The target is NADPH-dependent 7-cyano-7-deazaguanine reductase from Chlorobium luteolum.

Target sequence: MKQEILEVFDNTYPDRDYTIEIVNPEFTSVCPKTGLPDFGTITVSYIPDKTCIELKSLKYYFLEFRNAGIFYENVTNRILDDLVAVSSPRSMTVRTEWKARGGITETVTVSHNASA

Starting minibinder sequence: SPLKREIADKLKALGEKVVNGEIDARQYERGAGEIERLLENYSPEDDFVLYTRYLLYYLRFYVREEHSPAMARRFKELFYRWIATLYRAYVNQ

Every structure and every effect on binding described here is computed rather than measured.

## Design 1: Leu50 and Phe61

What happens when the binder has isoleucine in place of Leu50 and tryptophan in place of Phe61?

Predicted binding is reduced, so the start remains the running best. Both positions, on binder helix 3, keep their target partners: Phe39 and Lys99 for position 50, Lys59 and Tyr60 for position 61. Binder Glu45 loses its backbone hydrogen bond to target Lys99, which may contribute, but neither change can be blamed alone.

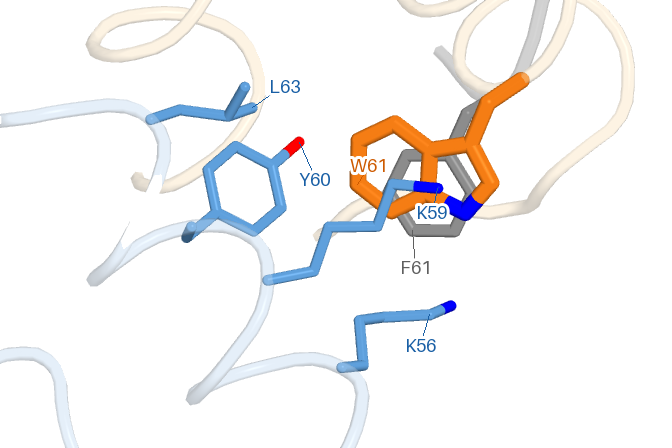
Tryptophan (orange) in place of binder Phe61 (gray), with target Lys56, Lys59, Tyr60 and Leu63 (blue). Throughout, dashed lines are the polar contacts of just the one model drawn; the text counts only contacts that most of the models share.

## Design 2: Leu50 and Arg81

How does isoleucine in place of binder Leu50 fare alongside glutamine in place of Arg81?

The pair probably reduces predicted binding and is dropped. Position 50 keeps its partners, and position 81, on helix 4, only grazes target Asn67 either way. The cost may lie elsewhere: binder Tyr51 leaves target Arg66, binder Phe75 leaves target Tyr60, and binder Tyr58 loses its hydrogen bond to the backbone of target Glu26.

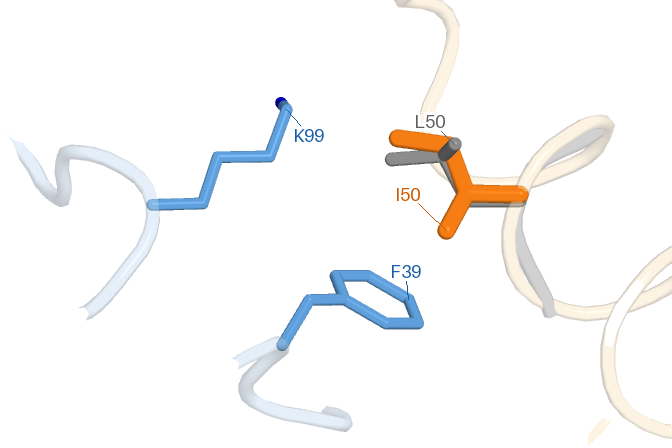
Isoleucine in place of binder Leu50, with target Phe39 and Lys99.

## Design 3: Leu55 and Phe61

What about valine in place of Leu55 and tryptophan in place of Phe61, both on binder helix 3?

Predicted binding is probably reduced, and the running best stands. Valine, like leucine, hardly reaches target Arg66, while tryptophan adds contact with target Lys56. Binder Tyr51 again loses its packing against target Arg66, a possible cause.

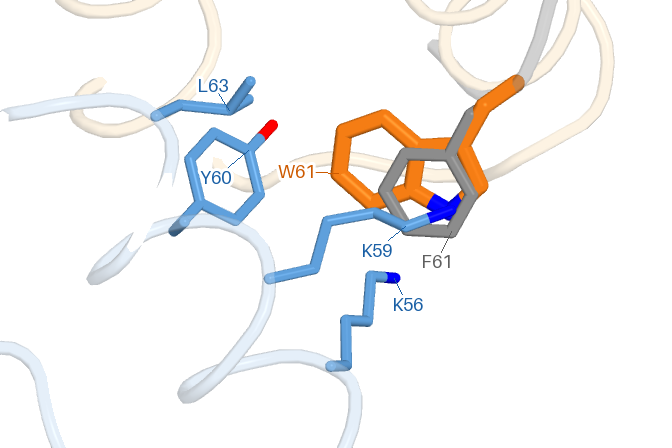
Tryptophan in place of binder Phe61, with target Lys56, Lys59, Tyr60 and Leu63.

## Design 4: Phe75 and Trp82

What follows from proline in place of Phe75 and threonine in place of Trp82, on binder helix 4?

Predicted binding is greatly reduced, and neither change is kept. Phe75 had rested against target Tyr60 and Leu63, and Trp82 against target Leu63 and Arg66, with a hydrogen bond to Asn67. The binder can no longer be placed reliably. Proline may distort the helix, and losing both rings probably uncovers a hydrophobic patch.

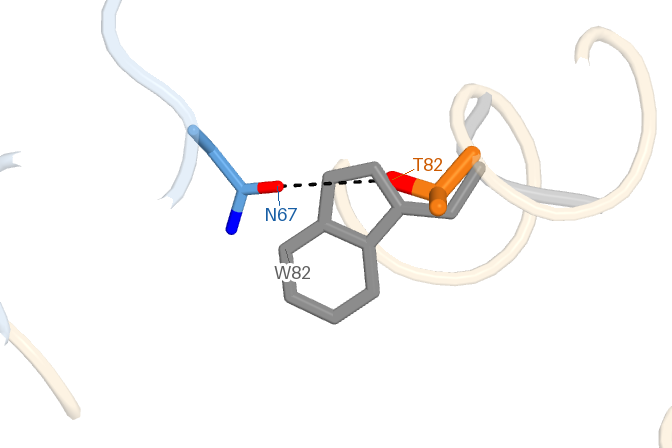
Threonine in place of binder Trp82, with target Asn67 and the old binder overlaid on the new pose.

## Design 5: Leu50 and Tyr57

Suppose binder helix 3 takes isoleucine in place of Leu50 and serine in place of Tyr57: what then?

Predicted binding is improved, and both changes enter the running best. Isoleucine stays against target Phe39 and Lys99. Where tyrosine lay against target Glu26 and hydrogen-bonded to Lys59, serine hydrogen-bonds to Glu26. A small hydroxyl side chain may suit this charged spot, though its effect is not isolated.

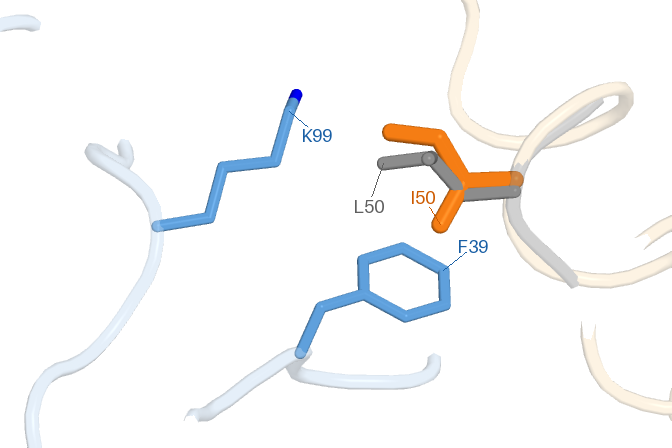
Isoleucine in place of binder Leu50, with target Phe39 and Lys99.

## Design 6: Tyr51 and Tyr54

How does the binder respond to serine in place of both Tyr51 and Tyr54 on the same helix?

These changes reduce predicted binding and are discarded. Tyr51 had spanned target Thr28, Pro37, Phe39 and Arg66, whereas serine reaches only Phe39. Ser54 finds new hydrogen bonds to target Arg66 and the Glu26 backbone, but gives up packing on Glu26 and Phe39 and a bond to the Pro25 backbone. The polar gains apparently cannot replace broad aromatic surfaces.

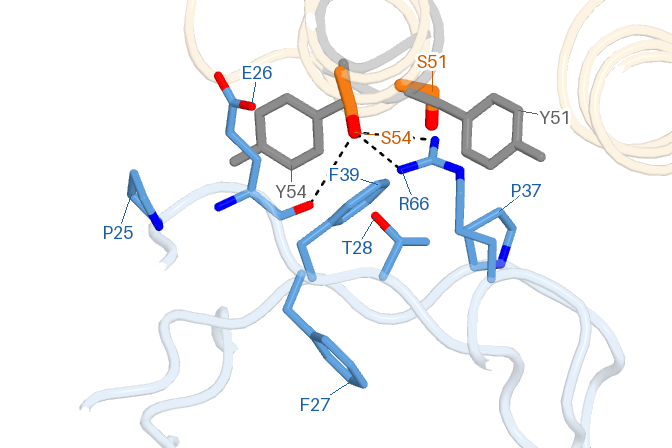
Serines in place of binder Tyr51 and Tyr54, with target Glu26, Thr28, Pro37, Phe39 and Arg66.

## Design 7: His67 and Phe75

What comes of methionine in place of His67, in a binder loop, and isoleucine in place of Phe75?

Predicted binding is sharply reduced, leaving the running best as it was. His67 had touched and hydrogen-bonded to target Tyr60, while Phe75 covered target Tyr60 and Leu63. The new complex is too uncertain for contacts to be read, but the replacements plausibly fit around Tyr60 less well than the flat rings.

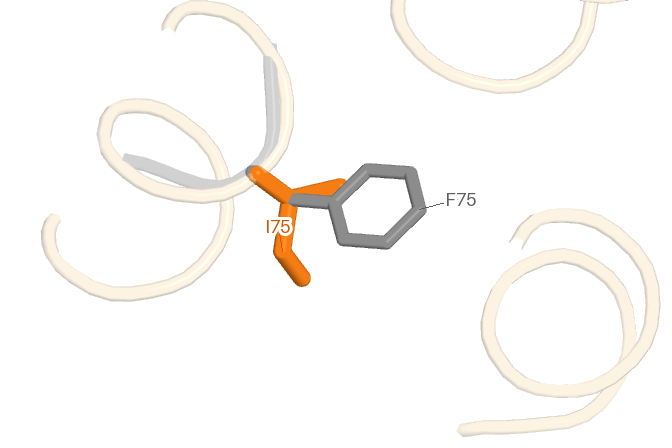
Isoleucine in place of binder Phe75, with the old binder overlaid on the new pose.

## Design 8: Trp82

What does leucine in place of binder Trp82 do on its own?

It leaves predicted binding essentially unchanged and is not adopted. Leucine still meets target Arg66 but loses the contact with Leu63 and the hydrogen bond to Asn67. Those interactions seem dispensable when a sizeable hydrophobic side chain remains.

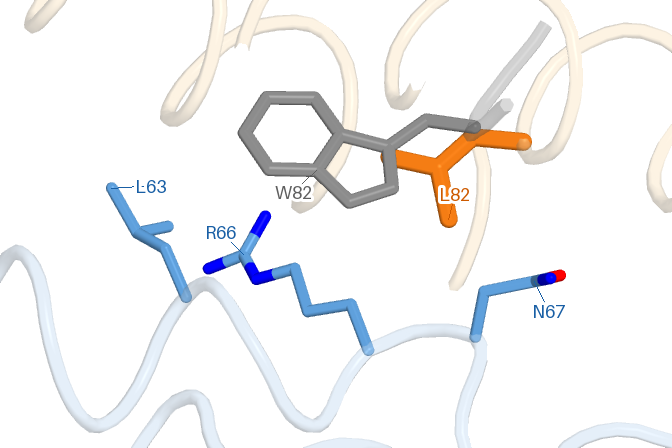
Leucine in place of binder Trp82, with target Leu63, Arg66 and Asn67.

## Design 9: Tyr51 and Tyr90

How does the binder do with glutamate in place of Tyr51 and phenylalanine in place of Tyr90?

Predicted binding is reduced, so both are set aside. Phe90, on helix 4, preserves the contact with target Pro37. Glu51 keeps target Pro37 and Phe39 and forms a salt bridge with Arg66, but loses Thr28. Binder Tyr58 also loses target Arg66 and its bond to the Glu26 backbone, suggesting that the new charge pair does not repay the disruption.

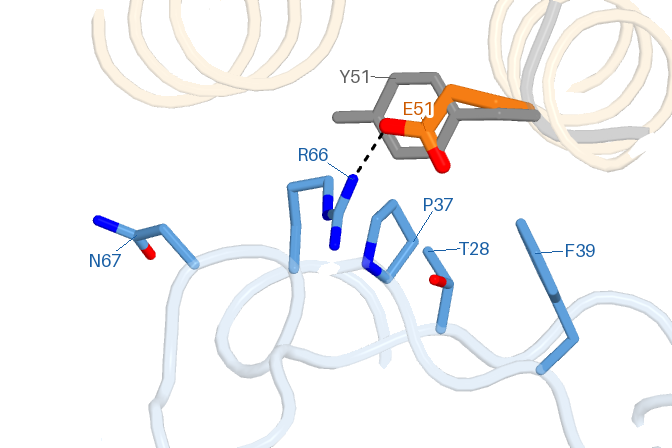
Glutamate in place of binder Tyr51, with target Thr28, Pro37, Phe39 and Arg66.

## Design 10: Asp47 and Tyr51

What if binder helix 3 carries isoleucine in place of Asp47 and valine in place of Tyr51?

The result is greatly reduced predicted binding, and the running best stays. No dependable arrangement of the complex emerges. Asp47 had touched target Phe39 and formed a salt bridge with Lys99, which isoleucine cannot make, and valine is probably too short to cover the tyrosine's patch.

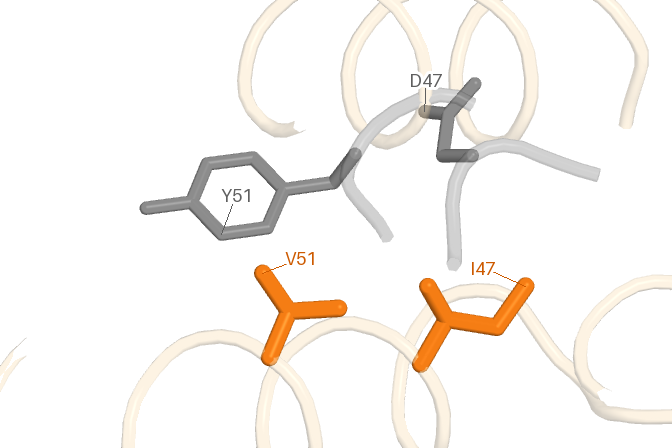
Isoleucine in place of binder Asp47 and valine in place of Tyr51, with the old binder overlaid on the new pose.

## Design 11: Met71

What is the effect of valine in place of Met71, on binder helix 4?

Predicted binding is about the same, and methionine is retained. Either side chain packs against target Tyr60, so a shorter hydrophobic group appears sufficient.

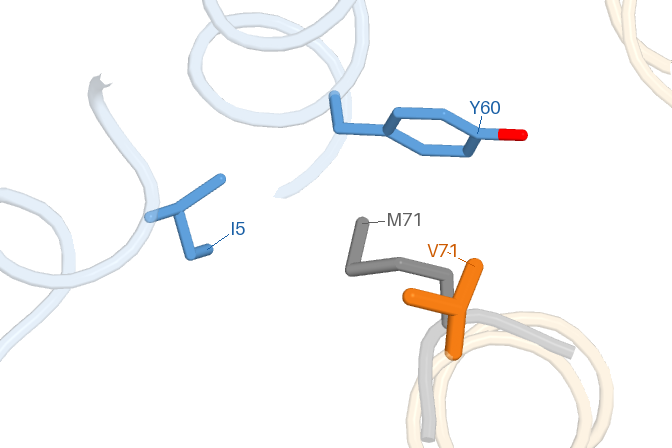
Valine in place of binder Met71, with target Ile5 and Tyr60.

## Design 12: Ile50 and Leu55

Where does tyrosine in place of both Ile50 and Leu55 take the binder?

Predicted binding is heavily reduced, and neither tyrosine is kept. Ile50 had sat against target Phe39 and Lys99, with Leu55 just brushing target Arg66. The new placement is unreliable, so crowding by the larger rings is only a possible explanation.

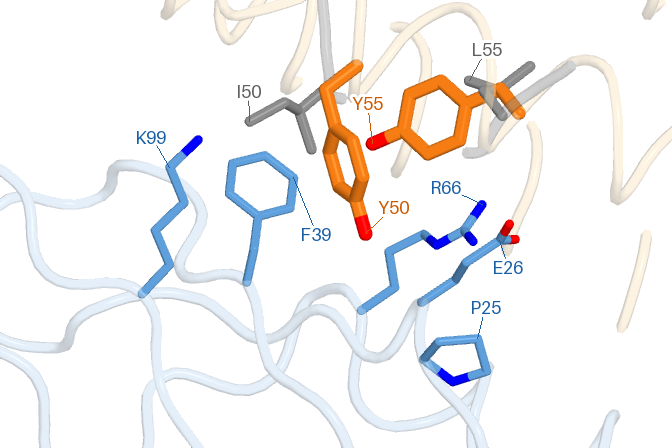
Tyrosines in place of binder Ile50 and Leu55, with target Phe39, Arg66 and Lys99.

## Design 13: Tyr58 and Ala89

What happens with aspartate in place of Tyr58, on binder helix 3, and valine in place of Ala89, on helix 4?

Predicted binding is greatly improved, making this the running best. Tyr58 had packed against target Glu26, Lys59, Leu63 and Arg66 and bonded to the Glu26 backbone. Aspartate keeps Leu63 and forms salt bridges with Lys59 and Arg66, which plausibly outweigh repulsion from nearby Glu26. Valine extends alanine's contact with target Pro37 to Leu36, so either change may contribute.

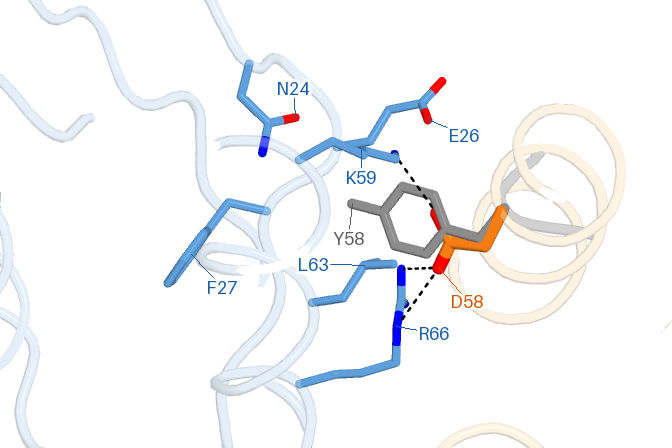
Aspartate in place of binder Tyr58, with target Glu26, Lys59, Leu63 and Arg66.

## Design 14: Tyr54 and Glu65

How about arginine in place of binder Tyr54, with aspartate in place of the loop residue Glu65?

Predicted binding is roughly unchanged, and the pair is not carried forward. Arginine preserves tyrosine's contacts with target Pro25, Glu26 and Phe39, adding hydrogen bonds with Phe27 and Arg66. Glu65 only skims target Lys56 in the running best, whereas aspartate forms a salt bridge there and bonds to Tyr60. Binder Glu66 and His67 lose their hydrogen bonds to target Lys56 and Tyr60, perhaps cancelling the gains.

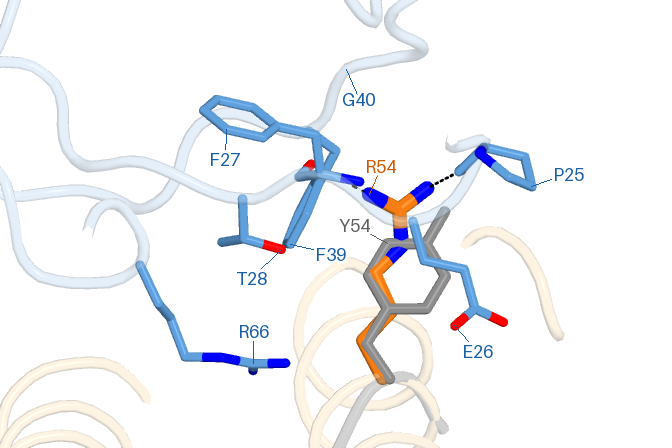
Arginine in place of binder Tyr54, with target Pro25, Glu26, Phe27, Phe39 and Arg66.

## Design 15: Phe61

What does tryptophan in place of binder Phe61 do by itself?

It slightly improves predicted binding and joins the running best. The larger ring stays against target Lys59 and Tyr60 but loses Lys56, and binder Arg88 loses its hydrogen bond to the backbone of target Gly35. These contacts do not explain the gain. The earlier results with this tryptophan may reflect its companion changes or different surroundings.

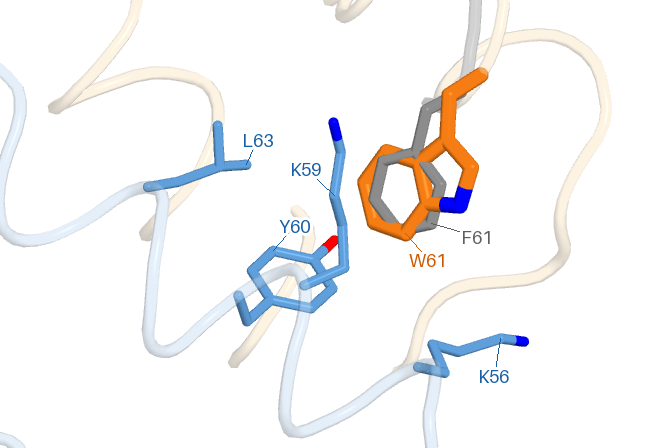
Tryptophan in place of binder Phe61, with target Lys56, Lys59, Tyr60 and Leu63.

## What this target wants

Design 15 is the best overall, with predicted binding greatly improved over the start. It carries forward Ile50, Ser57, Asp58, Trp61 and Val89.

Final sequence: SPLKREIADKLKALGEKVVNGEIDARQYERGAGEIERLLENYSPEDDFVIYTRYLLSDLRWYVREEHSPAMARRFKELFYRWIATLYRVYVNQ

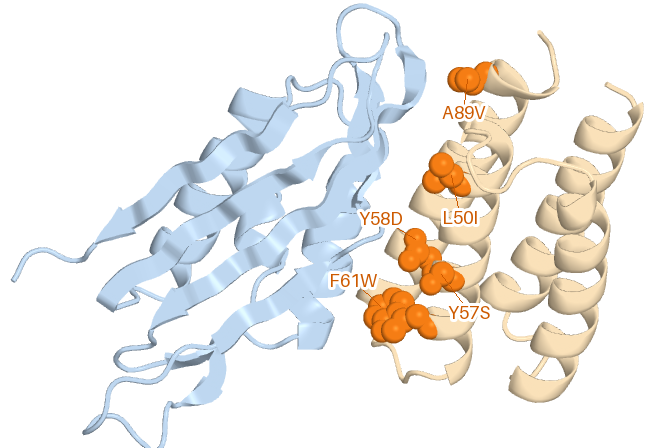
The final complex, with the target pale blue, the binder pale orange and side chains that differ from the start as orange spheres.

On binder helix 3, the predictions favor acidic side chains facing the target's positive charges: Asp47 toward target Lys99 and Arg101, and Asp58 between target Lys59 and Arg66. Around target Phe39, they favor an aliphatic residue at binder position 50, tyrosine at 51 and a long side chain at 54. The best design also sets a small polar residue at 57 beside target Glu26, and a large aromatic at 61 against target Lys59 and Tyr60.

Further along the binder, the predictions favor keeping His67 and Phe75 around target Tyr60, and hydrophobic surface at 89 and 90 against target Pro37. Binder positions 71 and 82 tolerate smaller hydrophobic groups.

The changes to avoid, all judged from paired edits, are shrinking binder Tyr51, replacing Phe75 with proline or isoleucine, removing the charge at 47, and putting tyrosines at 50 and 55. Extra hydrogen bonds do not by themselves ensure better predicted binding.